Q: What chemical problem does a binder face on the circadian clock protein KaiB?

A: The site spans helix, strand and loop, with acidic and basic side chains among hydrophobic ones. A binder has to cover the greasy parts without stripping water from charges it cannot pair. The structures and binding outcomes discussed here are all computer predictions, not measurements.

Q: The KaiB target has this sequence: MTADALSLRLYVAGDGPNSREAIANLEAIRRDYLAVPCEVEIIDVFETPQRALEEGVLLTPMLVVERAGSREMIVGSLSEPGRVLARIGLGRGAGP

The starting binder is this nanobody: QVQLQESGGGLVQPGGSLRLSCAASGDIRSLFSLGWYRQSPGKQRELVATIYGEIPTNHVYSVKGRFTISRENAKNAWYLQMNSLKPEDTGVYYCHAKDYDRVDSWGQGTQVTVSS

Predicted structure:
């Protein structure tokens, strides 16, 4: 078992409906489905565009998942938690 | 619109700490975001930190790891813990909230001065 430094960075564009939906869904995924501690950030590209440029984020909402040096991007508002968890490799990995 | 009041500003030496408080006139669980902005002399107001739900974010890179935003629902308040203060942190700090109808609320501002 490696100590995974799971990092979640959600890029949003202002406070519009897509941004609010993505934030709410990320909070629910973190609270209800992630069993490990992780670093979570929300980045508003209108407030800090340099962060988005440095990571190559061209679409919002965008979730950047970083773990053990590997990196995955998930586009959209994260409306289906199971698909998000499957994409980041943290589905139902740990049993009781 | 909620009414917001900052407190906790002041004069501090470099390396010191301050804790800013924002008291709200209503239930902060009904707000979409809670935040802190600052404005240094001669500069535009900039976002320092925000909470969306229970997810805190530090937006200004130079404060990452030094400033922590937190909320206390029972007191209808949120806080900015500012550690390892530097002269460049000097400015007026404003608390901010946005509700689910996209209405912004601002405090009057509290002065933070970091000088040797």
């Amino acid at each position: 078992m490696t100590a995974d430094a799971l990092s979640l960075r959600l890029y949003v564009a202002g406070d519009g409906p897509n941004s609010r939906e993505a934030i709410a869904n990320l909070e629910a995924i973190r609270r209800d489905y992630l069993a490990v501690p992780c670093e979570v950030e929300i980045i508003d590209v209108f407030e800090t565009p340099q962060r988005a440029l440095e990571e190559g984020v061209l679409l919002t909402p965008m979730l950047v998942v970083e773990r053990a040096g590997s990196r995955e991007m998930i586009v959209g508002s994260l409306s289906e938690p199971g698909r998000v968890l499957a994409r980041i490799g943290l589905g139902r990995g740990a049993g009781p | 619109q909620v009414q917001l009041q900052e407190s906790g500003g002041g004069l501090v030496q470099p390396g010191g700490s301050l804790r800013l408080s924002c008291a709200a006139s209503g239930d902060i669980r009904s707000l979409f975001s809670l935040g802190w902005y600052r404005q240094s002399p001669g500069k535009q107001r900039e976002l320092v930190a925000t909470i969306y739900g229970e997810i805190p974010t530090n937006h200004v890179y130079s404060v990452k790891g030094r400033f922590t935003i937190s909320r206390e629902n029972a007191k209808n308040a949120w806080y900015l813990q500012m550690n390892s203060l530097k002269p460049e942190d000097t400015g007026v700090y404003y608390c901010h909230a946005k509700d689910y109808d996209r209405v912004d609320s601002w405090g009057q501002g509290t002065q933070v001065t970091v000088s040797s």

How are mutations numbered and judged?

A: Numbering runs sequentially along each chain, without an antibody scheme. Each step mutates the binder and is compared with the template, the best design so far. Initially that is the starting nanobody, which the model cannot place on KaiB with confidence.

Q: Step 1 puts valine in place of Ile55 and leucine in place of Thr57, both in CDR2. What happens?

A: Without a reliable pose, neither original residue has known contacts. The variant ranks lower, and its placement is also uncertain. One side chain shrinks and the other loses its hydroxyl, but their effects cannot be separated.

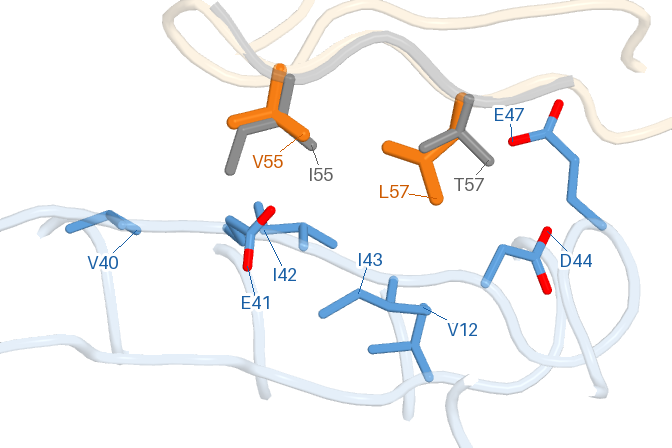
Valine in place of Ile55 and leucine in place of Thr57 near target Val40, Glu41 and Ile42, with the old binder overlaid on the new pose; old side chains are gray, new ones orange and target residues blue. Dashes in these pictures mark polar contacts in a single prediction; the discussion ignores those that don't recur across predictions.

Q: What about step 2, alanine in place of Pro56 in CDR2 and leucine in place of Tyr100 in CDR3?

A: The old residues have no established partners. Together the mutations are predicted to destabilize the complex. Alanine frees the backbone and leucine removes an aromatic ring, yet no dependable pose shows which matters.

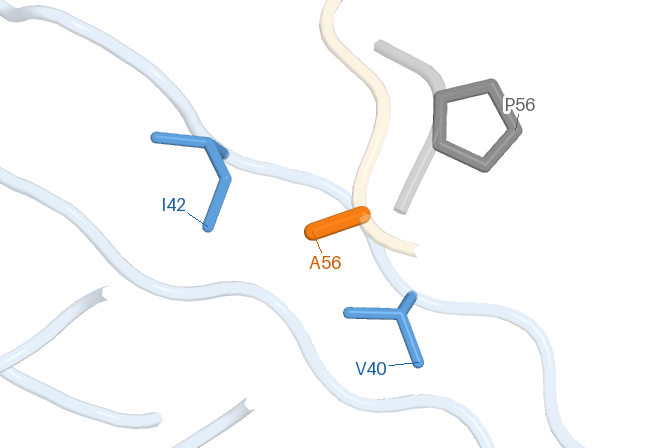
Alanine in place of Pro56, with target Val40 and Ile42 and the old binder overlaid.

Q: Step 3 has proline in place of Glu54, in CDR2. How does it fare?

A: What the glutamate touches is unknown. The mutant ranks lower and remains hard to place. Proline restricts the backbone and lacks an amide hydrogen, which may not suit this loop.

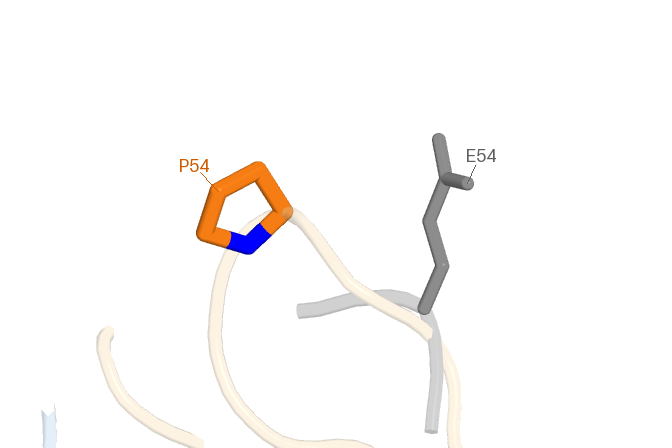
Proline in place of Glu54, with the old binder overlaid and no target residue near enough to draw.

Q: And step 4, asparagine in place of Glu54 with phenylalanine in place of Thr57?

A: Neither CDR2 position has trustworthy contacts beforehand. Removing the charge and adding the ring gives a lower-ranking design, with no clear pose to explain why.

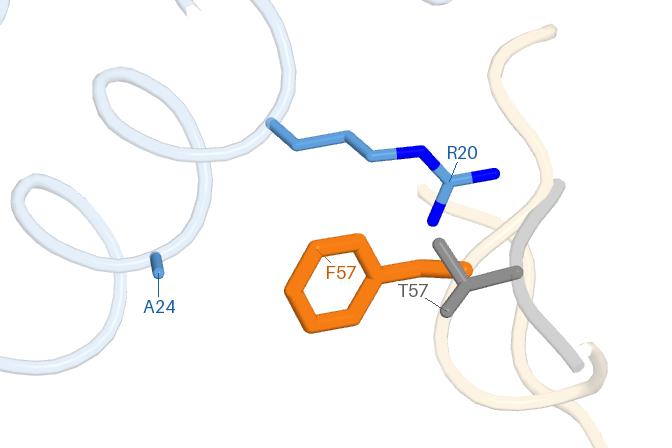
Phenylalanine in place of Thr57, with target Arg20 and Ala24 and the old binder overlaid.

Q: Step 5 brings arginine in place of Thr57 and, in CDR3, glutamate in place of Asp99. What follows?

A: The partners of both old residues are undefined. This combination is predicted to destabilize the complex. It adds a positive charge and lengthens an acid, but no salt bridge can be assigned to either.

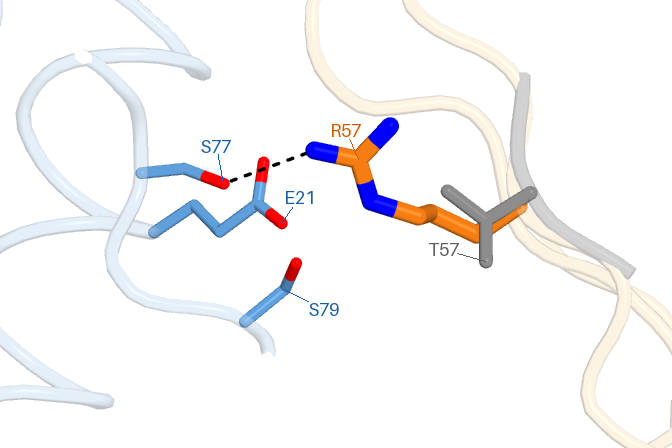
Arginine in place of Thr57, with target Glu21, Ser77 and Ser79 and the old binder overlaid.

Q: What does step 6 do, with lysine in place of Asn58 in CDR2?

A: The asparagine cannot yet be located against KaiB. Lysine ranks lower and leaves the orientation unresolved, so the target's acidic residues apparently do not make just any added positive charge useful.

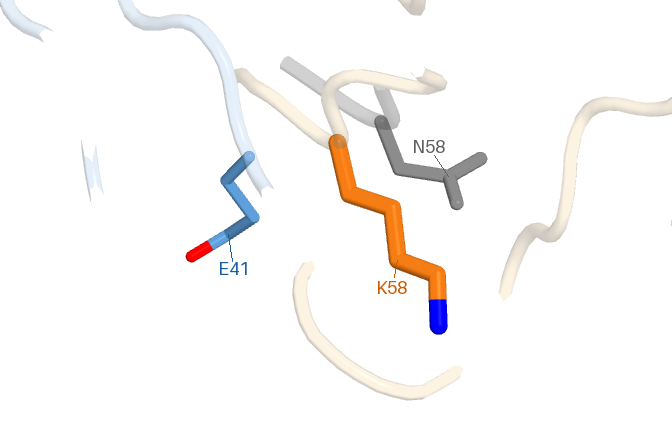
Lysine in place of Asn58, with target Glu41.

Q: Step 7 puts proline in place of Tyr52, also in CDR2. What is the result?

A: No contacts can be assigned to the tyrosine. The prediction is a less stable complex, still without a convincing pose. Losing a broad packing surface or distorting the backbone could be responsible.

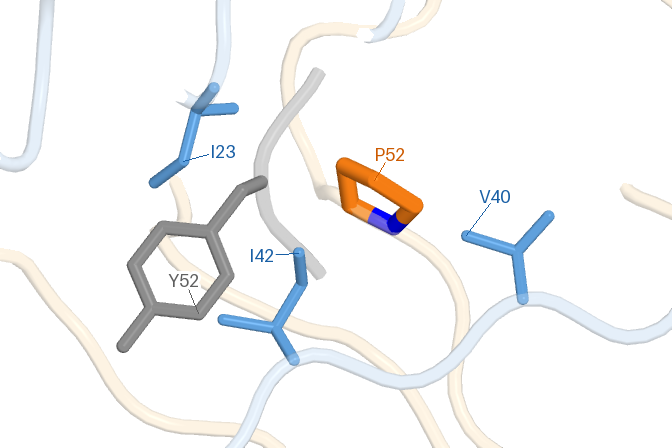
Proline in place of Tyr52, with target Ile23, Val40 and Ile42.

Q: How about step 8, isoleucine in place of Gly53 in CDR2, with glutamate in place of Asp99?

A: Both original residues lack known partners. The pair ranks lower, and docking stays ambiguous. A branched side chain might strain a loop built around glycine, though the glutamate could equally be at fault.

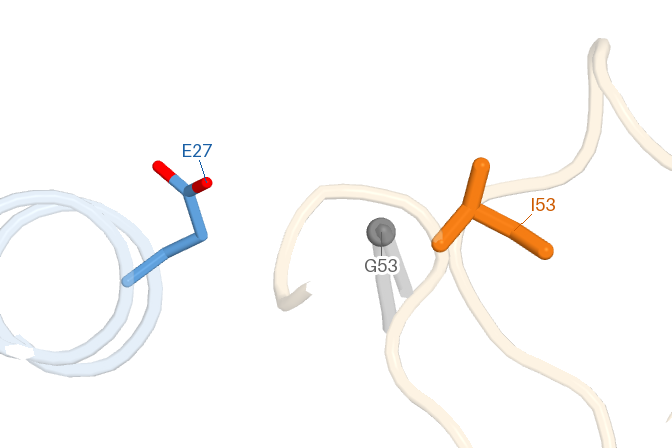
Isoleucine in place of Gly53, with target Glu27.

Q: Step 9 turns to CDR1, with lysine in place of Phe32. What happens?

A: The ring's surroundings are uncertain. Lysine is predicted to destabilize the complex, and no firm pose emerges. Perhaps a flexible, charged chain cannot replace a flat hydrophobic surface. The starting nanobody remains the template.

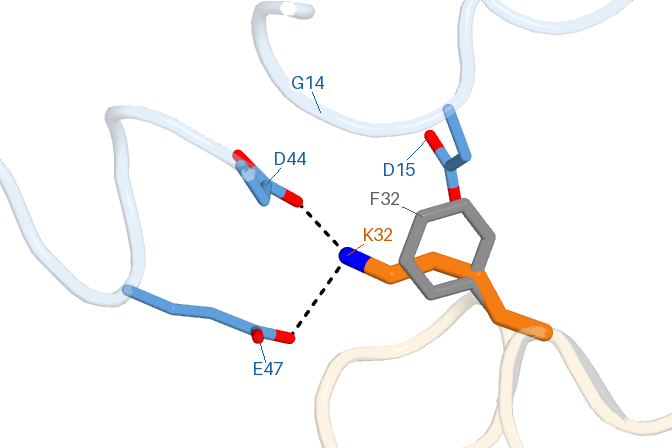
Lysine in place of Phe32, with target Asp15, Asp44 and Glu47 and the old binder overlaid.

Q: And step 10, glutamine in place of Gly53?

A: The glycine has no assignable contacts. This mutant ranks higher and becomes the template. It now has a credible pose, in which Gln53 grazes the target helix at Ile23, Ala24 and Glu27. Such light contacts do not really explain the gain.

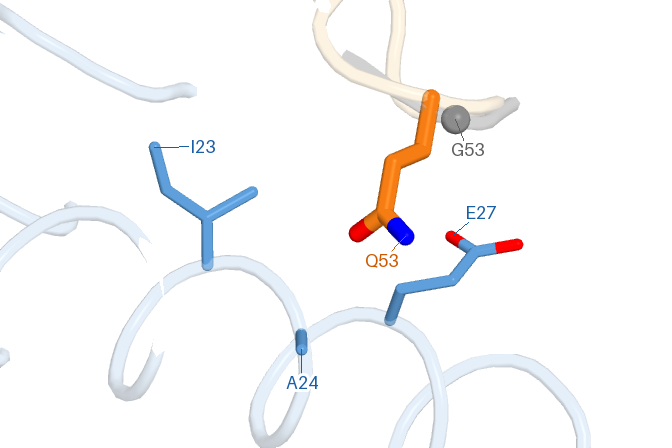
Glutamine in place of Gly53, with target Ile23, Ala24 and Glu27.

Q: Step 11 has arginine in place of Ser33, in CDR1. How does that compare?

A: The serine makes no lasting contact with KaiB. The mutation is predicted to stabilize the complex greatly and is carried forward. Arg33 lies against target Glu47 and forms a salt bridge with it, probably because it has both the reach and the charge that serine lacks.

Elsewhere, binder Phe32 now rests on target Asp15, while binder Thr57 loses its packing against target Ile42. Binder Lys64 also no longer sits close to target Arg51, which may relieve repulsion between positive charges.

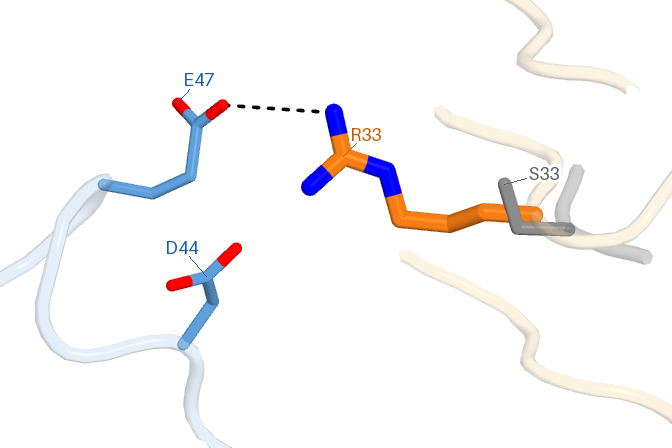
Arginine in place of Ser33, with target Asp44 and Glu47.

Q: What of step 12, threonine in place of Glu54 and serine in place of Ile55?

A: Glu54 only brushes target Glu27 and Arg30, while Ile55 nestles among target Leu26, Glu27, Arg30, Val40 and Ile42. The variant ranks far lower, and the model can no longer place it reliably. A small polar serine would cover that largely hydrophobic patch poorly, although the threonine may contribute too.

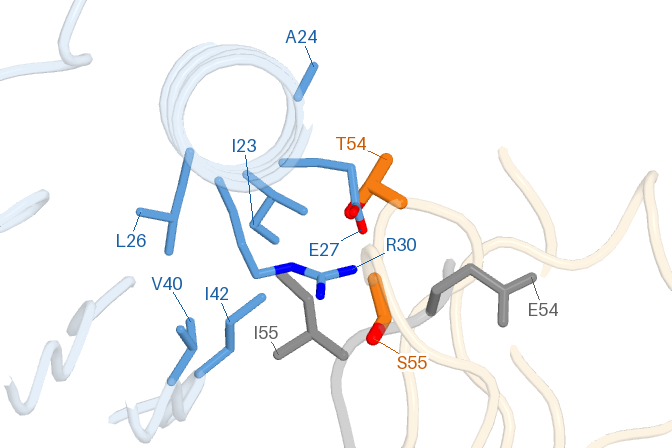
Threonine in place of Glu54 and serine in place of Ile55, laid onto the template's pose near target Leu26, Glu27, Arg30, Val40 and Ile42.

Q: Step 13 puts histidine in place of Asn58. What changes?

A: Asn58 makes a backbone hydrogen bond with target Arg51. Histidine is predicted to destabilize the complex severely. The bond disappears, and His58 only skims target Glu41. Binder Phe32 also loses its packing on target Asp15, as does binder Gln53 on target Glu27. Since lysine ranks lower here too, larger side chains may shift how the binder sits.

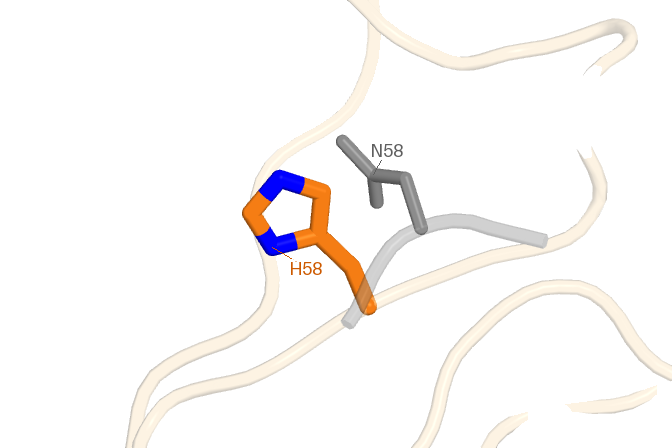
Histidine in place of Asn58, with no target residue near enough to draw.

Q: Step 14 combines glycine in place of Gln53 with leucine in place of Tyr100. How does it fare?

A: Gln53 leans on target Glu27, and Tyr100 lies against target Arg20, with a backbone hydrogen bond to it. The pair ranks higher and becomes the template, keeping Arg33.

Gly53 has only a glancing contact with Glu27, while Leu100 packs against both Asp15 and Arg20 of the target. Binder Glu54 gains a backbone hydrogen bond to target Arg30. Binder Lys98 and Arg102 lose their packing on Asp15, and Arg102 its salt bridge there.

Leucine may fit the carbon portions of those charged residues, and glycine may let CDR2 settle. Neither can take the credit alone, and context seems to matter: leucine is part of the lower-ranking step 2, and glutamine outranks glycine in step 10.

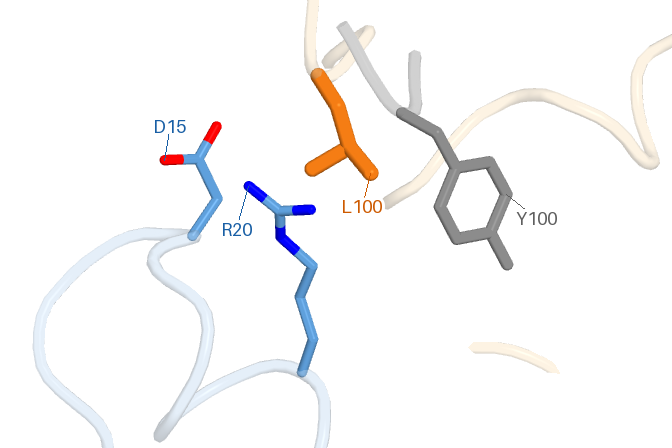
Leucine in place of Tyr100, with target Asp15 and Arg20.

Q: What about step 15, serine in place of Arg33 and threonine in place of Pro56?

A: Arg33 holds the salt bridge to target Glu47, and Pro56 lightly touches target Val40 and Glu41. This design ranks much lower. Ser33 finds no steady partner, and Thr56 just grazes Val40. Binder Ile55 trades packing on target Arg30 for Glu41, and binder Lys98 forms a salt bridge with target Asp15 as Leu100 leaves it. Given step 11, losing the arginine is a likely cause, though losing proline's rigidity may add to it.

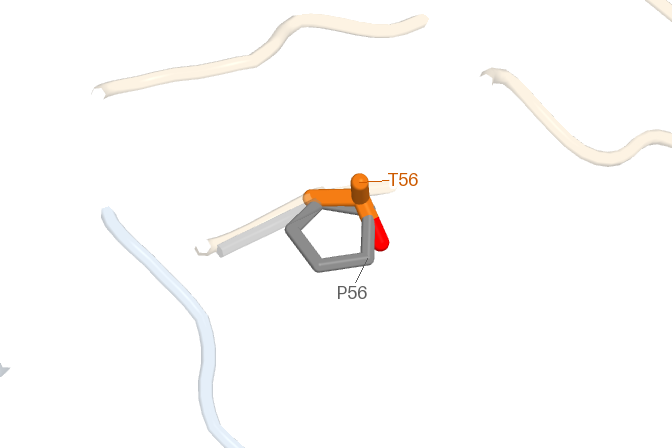
Threonine in place of Pro56, with no target residue near enough to draw.

Q: Step 16 has tryptophan in place of Tyr52 and tyrosine in place of Ile55. What happens?

A: Tyr52 rests on target Ile23 and Ile42, and Ile55 occupies its patch between helix and strand. A large destabilization is predicted, and the pose becomes unreliable. Two bigger rings may overcrowd these neighboring spots, but neither is tested alone.

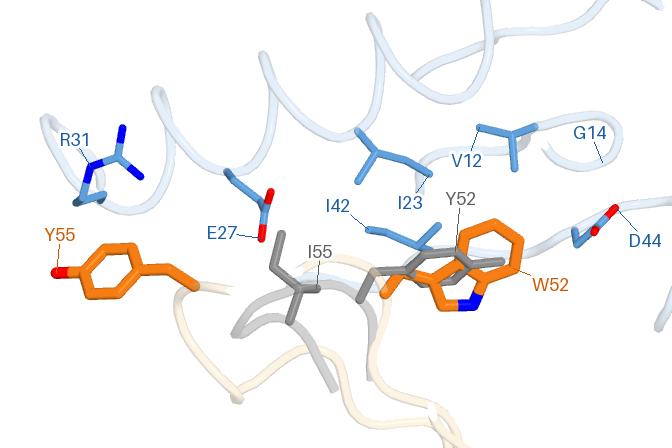
Tryptophan in place of Tyr52 and tyrosine in place of Ile55, laid onto the template's pose near target Ile23, Glu27 and Ile42.

Q: And step 17, alanine in place of Gly53?

A: The glycine makes only faint contact with target Glu27. Alanine ranks far lower. It touches Glu27 just as faintly, so the contacts do not account for the drop. A backbone preference for glycine is conceivable, but glutamine's gain in step 10 argues against a simple size rule.

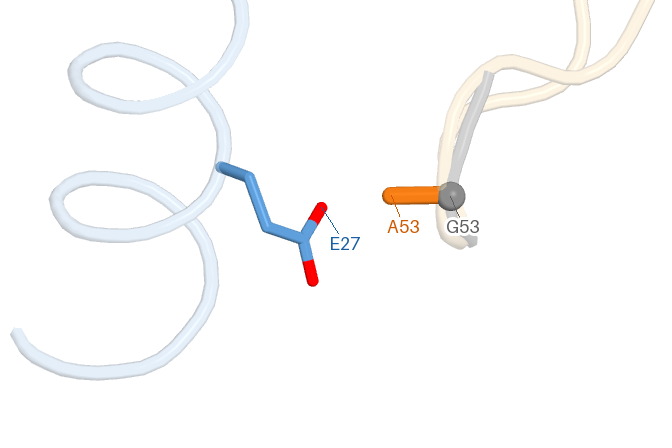
Alanine in place of Gly53, with target Glu27.

Q: Which design comes out best overall?

A: The template from step 14, with this sequence: QVQLQESGGGLVQPGGSLRLSCAASGDIRSLFRLGWYRQSPGKQRELVATIYGEIPTNHVYSVKGRFTISRENAKNAWYLQMNSLKPEDTGVYYCHAKDLDRVDSWGQGTQVTVSS

It differs from the start only by arginine in place of Ser33 and leucine in place of Tyr100. It ranks far higher, and its interface is predicted with confidence.

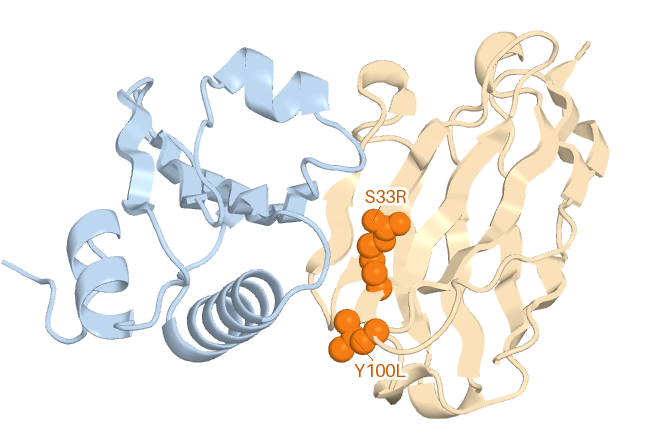
The final complex, with KaiB pale blue, the nanobody pale orange and side chains that differ from the start as orange spheres.

Q: What does this target want from a binder?

A: The predictions favor a long, positive side chain at binder position 33 to pair with target Glu47, which also takes a hydrogen bond from framework Tyr37 and packing from framework Leu47. Binder Lys64 adds a salt bridge to target Glu39.

They also favor a closely fitted hydrophobic center. Binder Ile55 covers target Leu26, Val40 and Ile42 alongside Glu27 and Arg30, and binder Tyr52 covers Ile23 and Ile42. Binder Phe32 and Leu100 supply nonpolar surfaces against target Asp15 and Arg20, with Phe32 also reaching Ile23. At the edges, binder Glu54 makes backbone hydrogen bonds with target Glu27 and Arg30, while binder Thr57 packs on target Glu41 and hydrogen-bonds to the backbone of Ile42.

On the binder, the predictions argue against lysine at 32, serine at 33, proline at 52 or 54, alanine at 53, and lysine or histidine at 58. Shrinking or enlarging Ile55 also looks unfavorable, although that evidence comes only from paired mutations.